Scientist: The site has just one aromatic residue, a phenylalanine near the end of a leucine-rich helix. The target is the BLOC-1-related complex subunit 6 C-terminal helix domain-containing protein from Schistosomatidae.

Its sequence is: MCALQLGILEELEKSAEGIANNLDSLLRSLTSTLSQMSSLTLDCTTVFSDSVDYACETIGACIKSTYVLMAKCEELSKSMSQLEPLKKEIEGLKRTLSKFEEALSTPLK

The starting minibinder, with 81 residues, is: SMKEEAKRILRSVISIVKSSMKKLEEATEVSENFIEKHKDSDNGFMKEAIKQTRKNIAKFIEFYNDFKDILERLKKALKAM

In silico complex, binder last:
Amino acid sequence: MCALQLGILEELEKSAEGIANNLDSLLRSLTSTLSQMSSLTLDCTTVFSDSVDYACETIGACIKSTYVLMAKCEELSKSMSQLEPLKKEIEGLKRTLSKFEEALSTPLK
Amino acid sequence: SMKEEAKRILRSVISIVKSSMKKLEEATEVSENFIEKHKDSDNGFMKEAIKQTRKNIAKFIEFYNDFKDILERLKKALKAM
């Protein structure tokens, strides 16, 4: 009677251990699968977020470059006013040269 | 001597005119390279920059020719002294 009850309990324990081991294996597989799926979903979100951030950064750089280009266009448009003093200096030099040429050609002195 | 002072001034002006012509050549070259680099741009602001740059080159050429005439007249005057 004691030996038969112990044998049944040993069979029950081995069956419980087998079920527990199979359940543990299944739960580890399920956890790993869910973790991989979450990681893939996060990776897609991260890749999408990084791609959007790159596009925004590129647009921002284009906007800044456009503002700089606009400022440079204004500077170029003002180049005539920067050239006007030079034109007057050249005209002055021409007048002075003409006066000197006249003085050089004059027999008076 | 007033004649030696005049020669000194003439040589100084010749040097200045030559230096100014060199600067105009450099400005023209830089400007032409800019136009060549960007001539196919579809950017409206770049197209306007090229247009103004062409106008500036025309002025640089005008001034260069003025200086070229002045330089030849200065050299003639120095020889006549």

Colleague: Every structure and outcome here is a computed prediction, not a laboratory measurement. Each step alters the incumbent, the best binder design so far, and is compared with it.

Scientist: Take A49→L + M81→D. A49, on the binder's second helix, grazes target C73 and L76, while M81, in its tail, rests against target L104. Is the change favourable for binding?

Colleague: No, it is predicted to be unfavourable, so the start stays. No reliable pose emerges. Leucine may crowd the interface, or aspartate may suit the greasy L104 poorly; the two can't be separated.

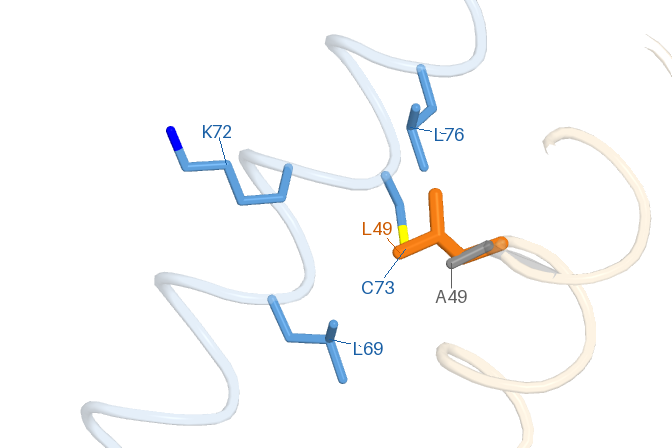
A49→L, overlaid on the earlier pose near target L69, C73 and L76, with the old side chain gray, the new one orange and target residues blue. These views use one predicted model apiece and draw its polar contacts as dashes; the text follows the consensus of the predictions, so the two can differ.

Scientist: Q52→S + N56→D alters the second helix, where Q52 lies against target L76 and S77, and N56 skims target L76 and L83. Does binding go up, down or stay flat?

Colleague: Far down, in the prediction, with no trustworthy placement. Serine may cover too little, or aspartate may bring charge too near the leucines.

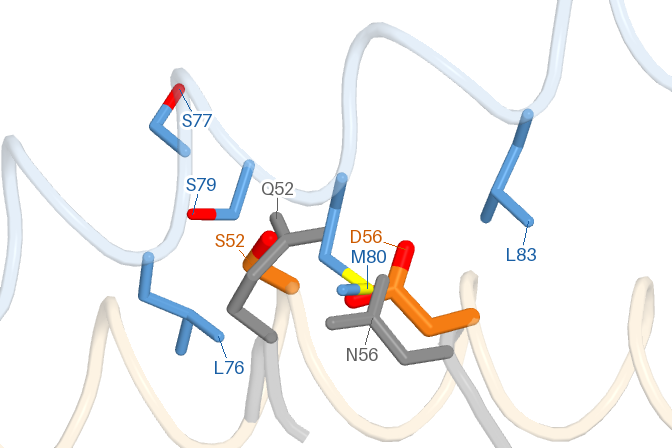
Q52→S + N56→D beside target L76, S77, M80 and L83.

Scientist: Further along, L74 contacts target L97. Any binding benefit from L74→D?

Colleague: None, it's a predicted liability. The pose is uncertain, but a carboxylate is probably a poor partner for leucine, which offers nothing to replace the water it sheds.

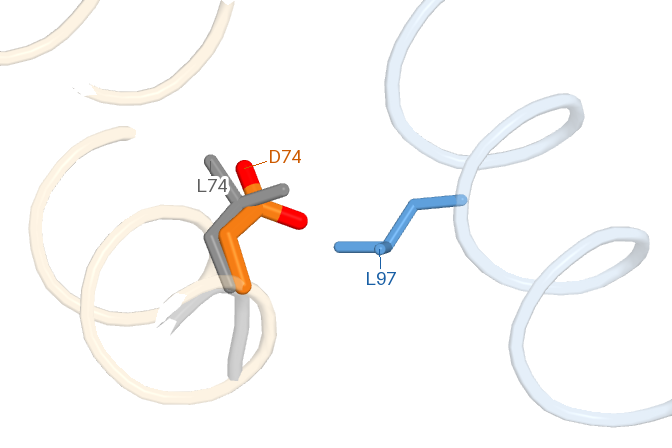
L74→D, overlaid on the earlier pose beside target L97.

Scientist: T28 and E32, on the first helix, make no consistent target contact. Does T28→I + E32→K outperform the incumbent?

Colleague: No, it is predicted to underperform, and its placement is unclear. The contacts don't explain why.

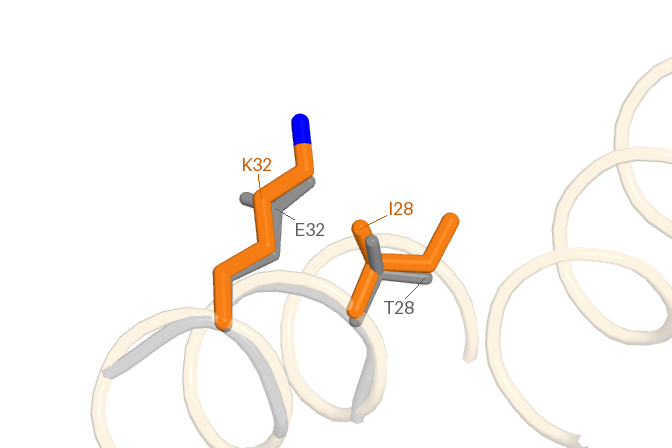
T28→I + E32→K, overlaid on the earlier pose, with no target residue near enough to draw.

Scientist: D66, on the second helix, touches target I90 and forms a salt bridge with target K94. Is D66→Q favourable?

Colleague: No, unfavourable as modelled, without a dependable pose. Losing the charge pair may matter in this particular design, though that needn't make aspartate essential.

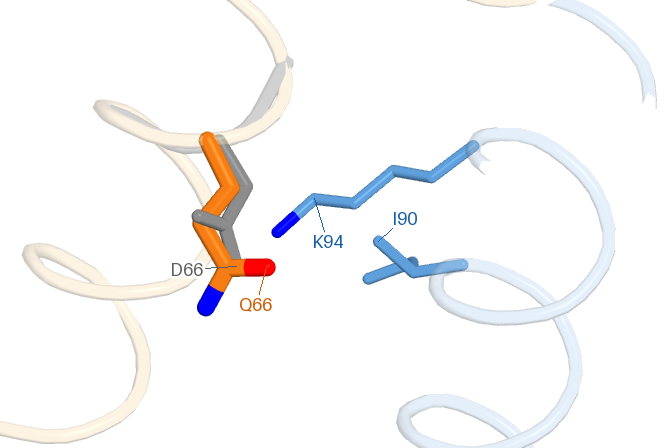
D66→Q, overlaid on the earlier pose near target I90 and K94.

Scientist: A80 ends the second helix, just brushing target L104. Up, down or flat for A80→L?

Colleague: Predicted binding goes up, making this the incumbent. Yet L80 finds no consistent partner, and binder Q52 loses its packing against target S77, so the contacts leave the gain unexplained.

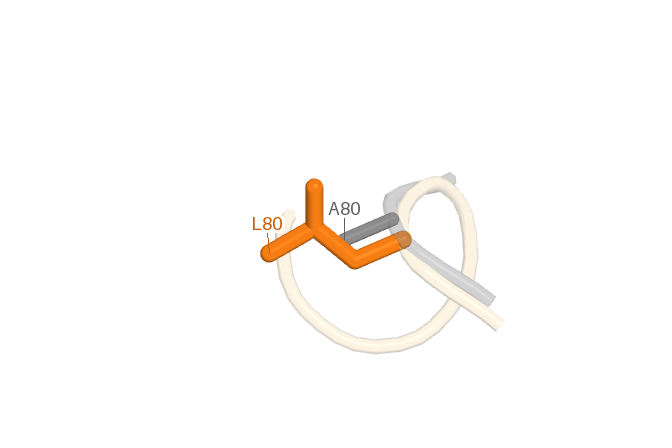
A80→L, with the old binder overlaid on the new pose and no target residue near enough to draw.

Scientist: H38, on the first helix, sits against target S38 and hydrogen-bonds to it. Any benefit from H38→E?

Colleague: None, it's a large predicted liability, with no reliable pose. Glutamate can accept hydrogen bonds, but perhaps can't replace the ring's fit or its ability to donate one.

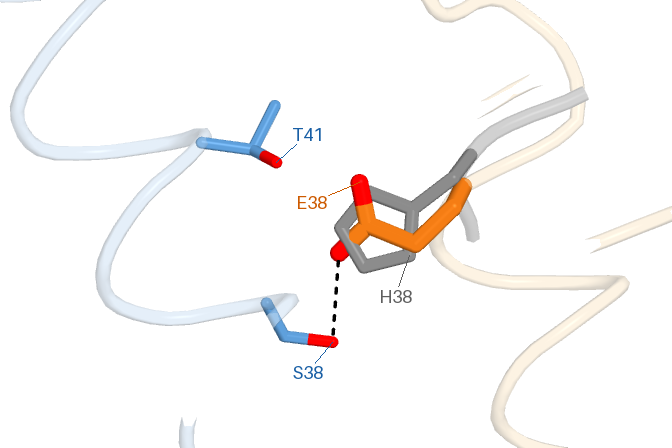
H38→E near target S38 and T41.

Scientist: Binder Q52 now rests only on target L76. Is it correct that Q52→R outperforms the incumbent?

Colleague: It is, by prediction, and we carry it forward. R52 packs against target C73 and L76 and hydrogen-bonds to the C73 backbone. Its longer reach may help in this setting.

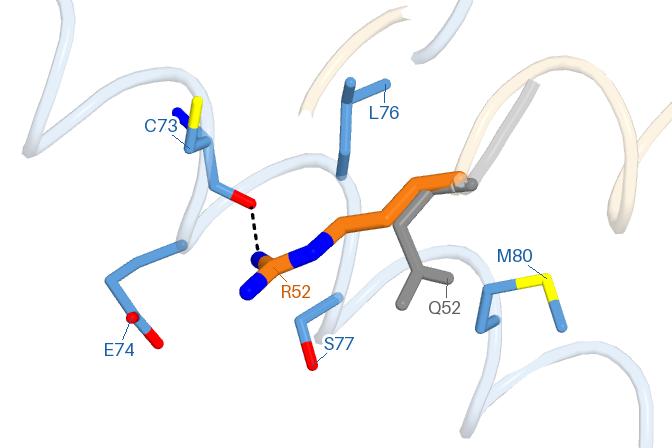
Q52→R among target C73, E74, L76 and S77.

Scientist: F67, on the second helix, touches target I19 and I90. Is F67→D favourable?

Colleague: No, the prediction is strongly unfavourable, and the pose unresolved. The ring spans two hydrophobic residues far apart in sequence, which a short, charged side chain presumably can't do.

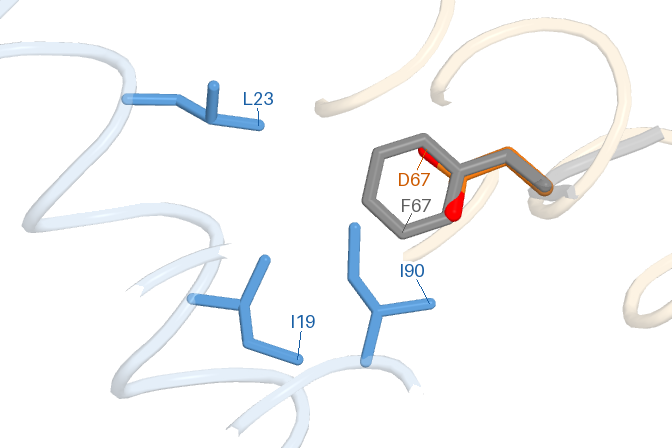
F67→D near target I19, L23 and I90.

Scientist: On that same helix, E48 has no regular partner, and N56 now meets target M80. Which way does E48→K + N56→L move binding?

Colleague: Up, as computed, giving a new incumbent. L56 contacts target L30 and M80, while K48 has no regular partner either. Binder L24, V30 and K37 gain contacts with target L27, T31 and the S38 backbone respectively, though binder L74 leaves target L97. Leucine plausibly suits this nonpolar spot, but neither substitution is tested alone.

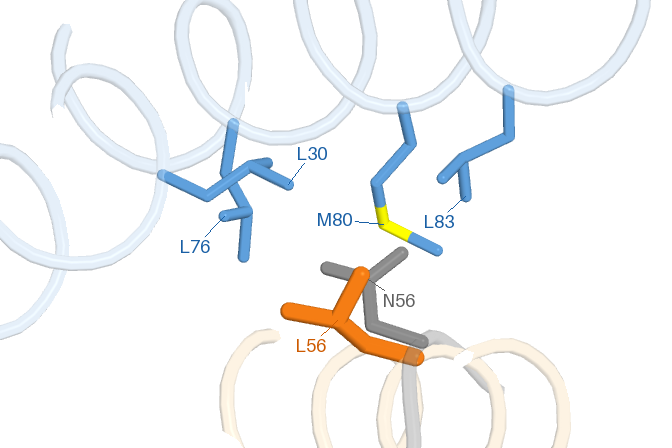
N56→L among target L30, L76, M80 and L83.

Scientist: Binder A49 now sits against target M37. Any benefit from A49→Y?

Colleague: None, a large loss is predicted. Tyrosine reaches target M37, L69 and C73, but touching more needn't mean fitting better. The space probably suits a small residue, consistent with the earlier pair containing leucine here.

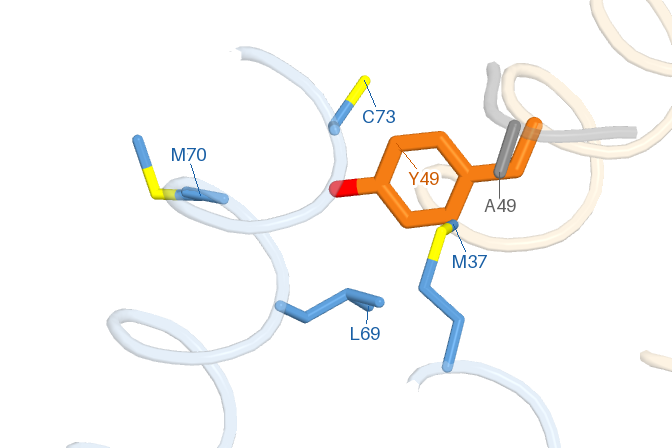
A49→Y among target M37, L69, M70 and C73.

Scientist: On the second helix, F60 contacts target L27 and L30. R73 lies along target L97, hydrogen-bonds to S98 and pairs with E101. Does F60→D + R73→W beat the incumbent?

Colleague: No, it is predicted to fall far behind, with no dependable placement. Burying a charge, losing arginine's salt bridge, or both could be responsible.

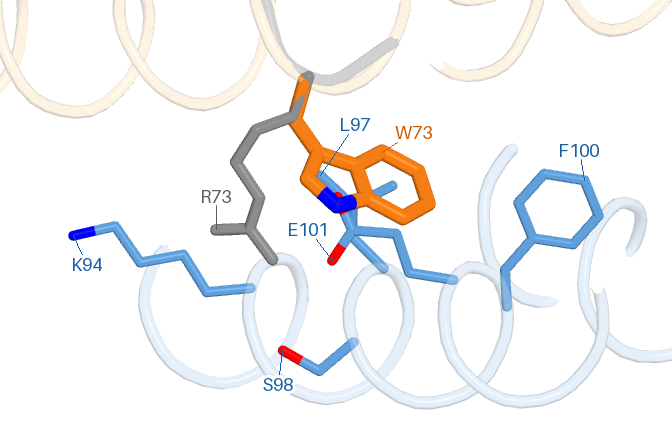
R73→W, overlaid on the earlier pose near target L97, S98, F100 and E101.

Scientist: V13, on the first helix, touches target L12 and E13. Is V13→T favourable?

Colleague: It is predicted to be neutral, so valine stays. Threonine keeps only the L12 contact, but its similar branched shape may be enough.

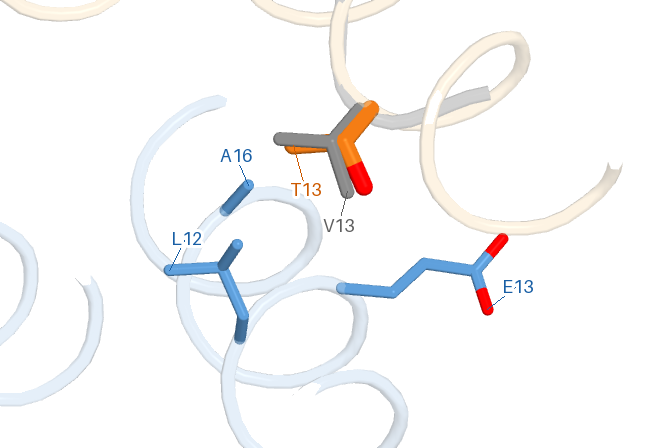
V13→T near target L12, E13 and A16.

Scientist: M46, early in the second helix, leans on target L69. Up, down or flat for M46→L?

Colleague: Flat, as modelled, and methionine stays. Leucine holds the same contact, and binder L56 picks up target L83. One hydrophobic side chain apparently stands in for the other.

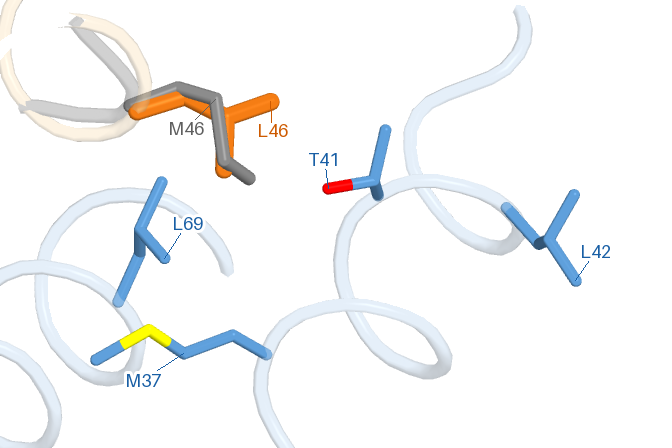
M46→L near target M37, L42 and L69.

Scientist: Binder R52 now hydrogen-bonds to target S77 and the C73 backbone. Binder D66 forms salt bridges with target K87 and K94, touches I90 and lies near the like-charged E91. Any benefit from R52→Q + D66→A?

Colleague: No predicted benefit, no harm, so the incumbent stands. Q52 touches target L76 and bonds to S77, while A66 only grazes target I90 and K94. Binder I70 and L74 gain contact with target L97, binder K37 loses its backbone bond, and binder K59 nears target K87, a like charge. The shifts may offset each other; neither R52 nor D66 looks indispensable here.

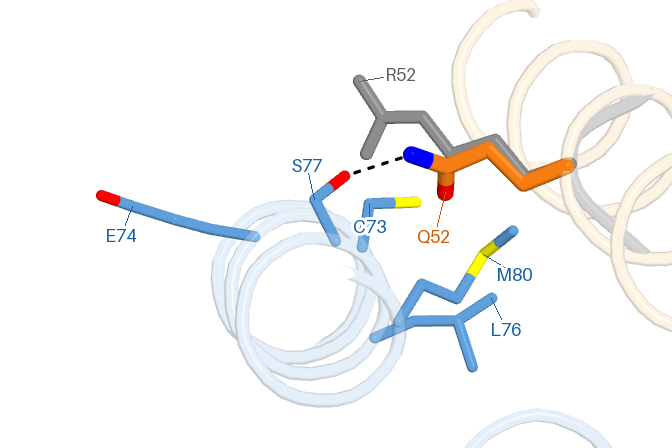
R52→Q among target C73, L76 and S77.

Scientist: K23, on the first helix, forms a salt bridge with target D24. Does K23→E outperform the incumbent?

Colleague: No, it underperforms in the prediction. E23 still lies against D24, now acid against acid. That repulsion probably outweighs new contacts from binder K48, R52 and I70 to target C73, E74 and L97 respectively.

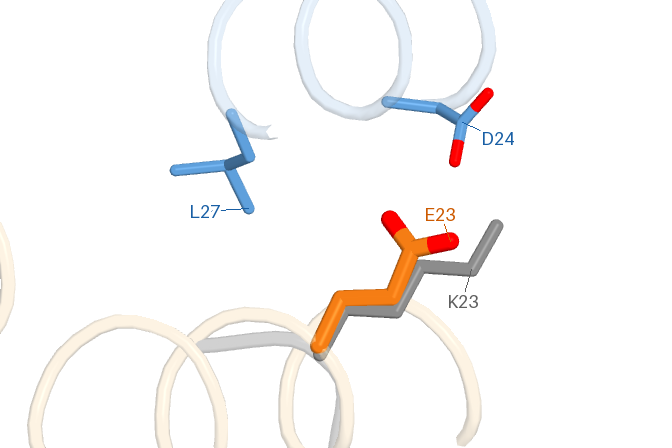
K23→E beside target D24 and L27.

Scientist: K55, on the second helix, scarcely reaches target M80. Is K55→I favourable?

Colleague: Neither favourable nor harmful, as computed, so lysine stays. I55 and binder R52 now pack against M80, and binder L56 against target L83. Perhaps extra cover adds little where L56 already meets that methionine.

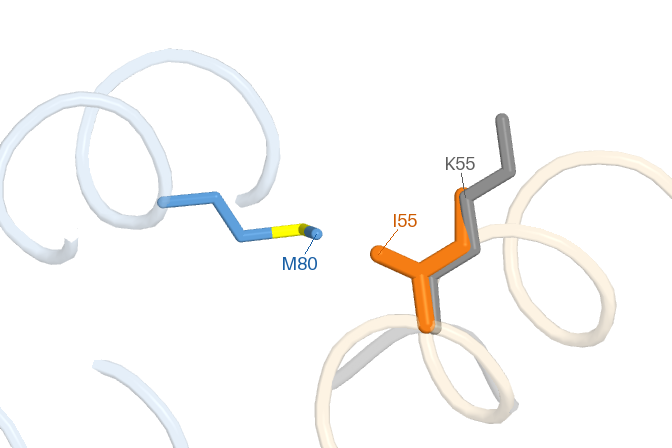
K55→I beside target M80.

Scientist: Which design comes out best overall?

Colleague: The one carrying E48→K + Q52→R + N56→L + A80→L. It is predicted to bind far better than the start, with a confidently modelled interface.

Its sequence is: SMKEEAKRILRSVISIVKSSMKKLEEATEVSENFIEKHKDSDNGFMKKAIKRTRKLIAKFIEFYNDFKDILERLKKALKLM

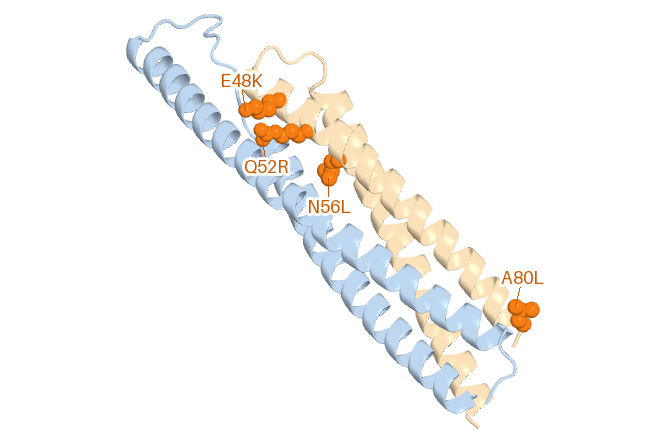
The whole final complex, with the target pale blue, the binder pale orange and side chains that differ from the start as orange spheres.

Scientist: So what does this target want from a binder?

Colleague: The predictions favour a long hydrophobic face across both helices. Binder L56, F60, F63 and F67 form its centre, covering target I19, L23, L27, L30, M80, L83 and I90. Binder F45 and M46 meet target L69, with leucine serving equally at 46, though F45 and F63 are never varied. Binder position 49 seems to need a small side chain.

Among the binder's polar residues, they favour histidine at 38 against target S38 and a positive charge at 23 opposite target D24. R73 pairs with target E101, but is never changed alone. The value of R52 and D66 appears to depend on context, and L80 helps for no evident reason. They argue against bulk at 49, acids at 23 or 38, and aspartate in place of hydrophobic residues such as F67 and L74.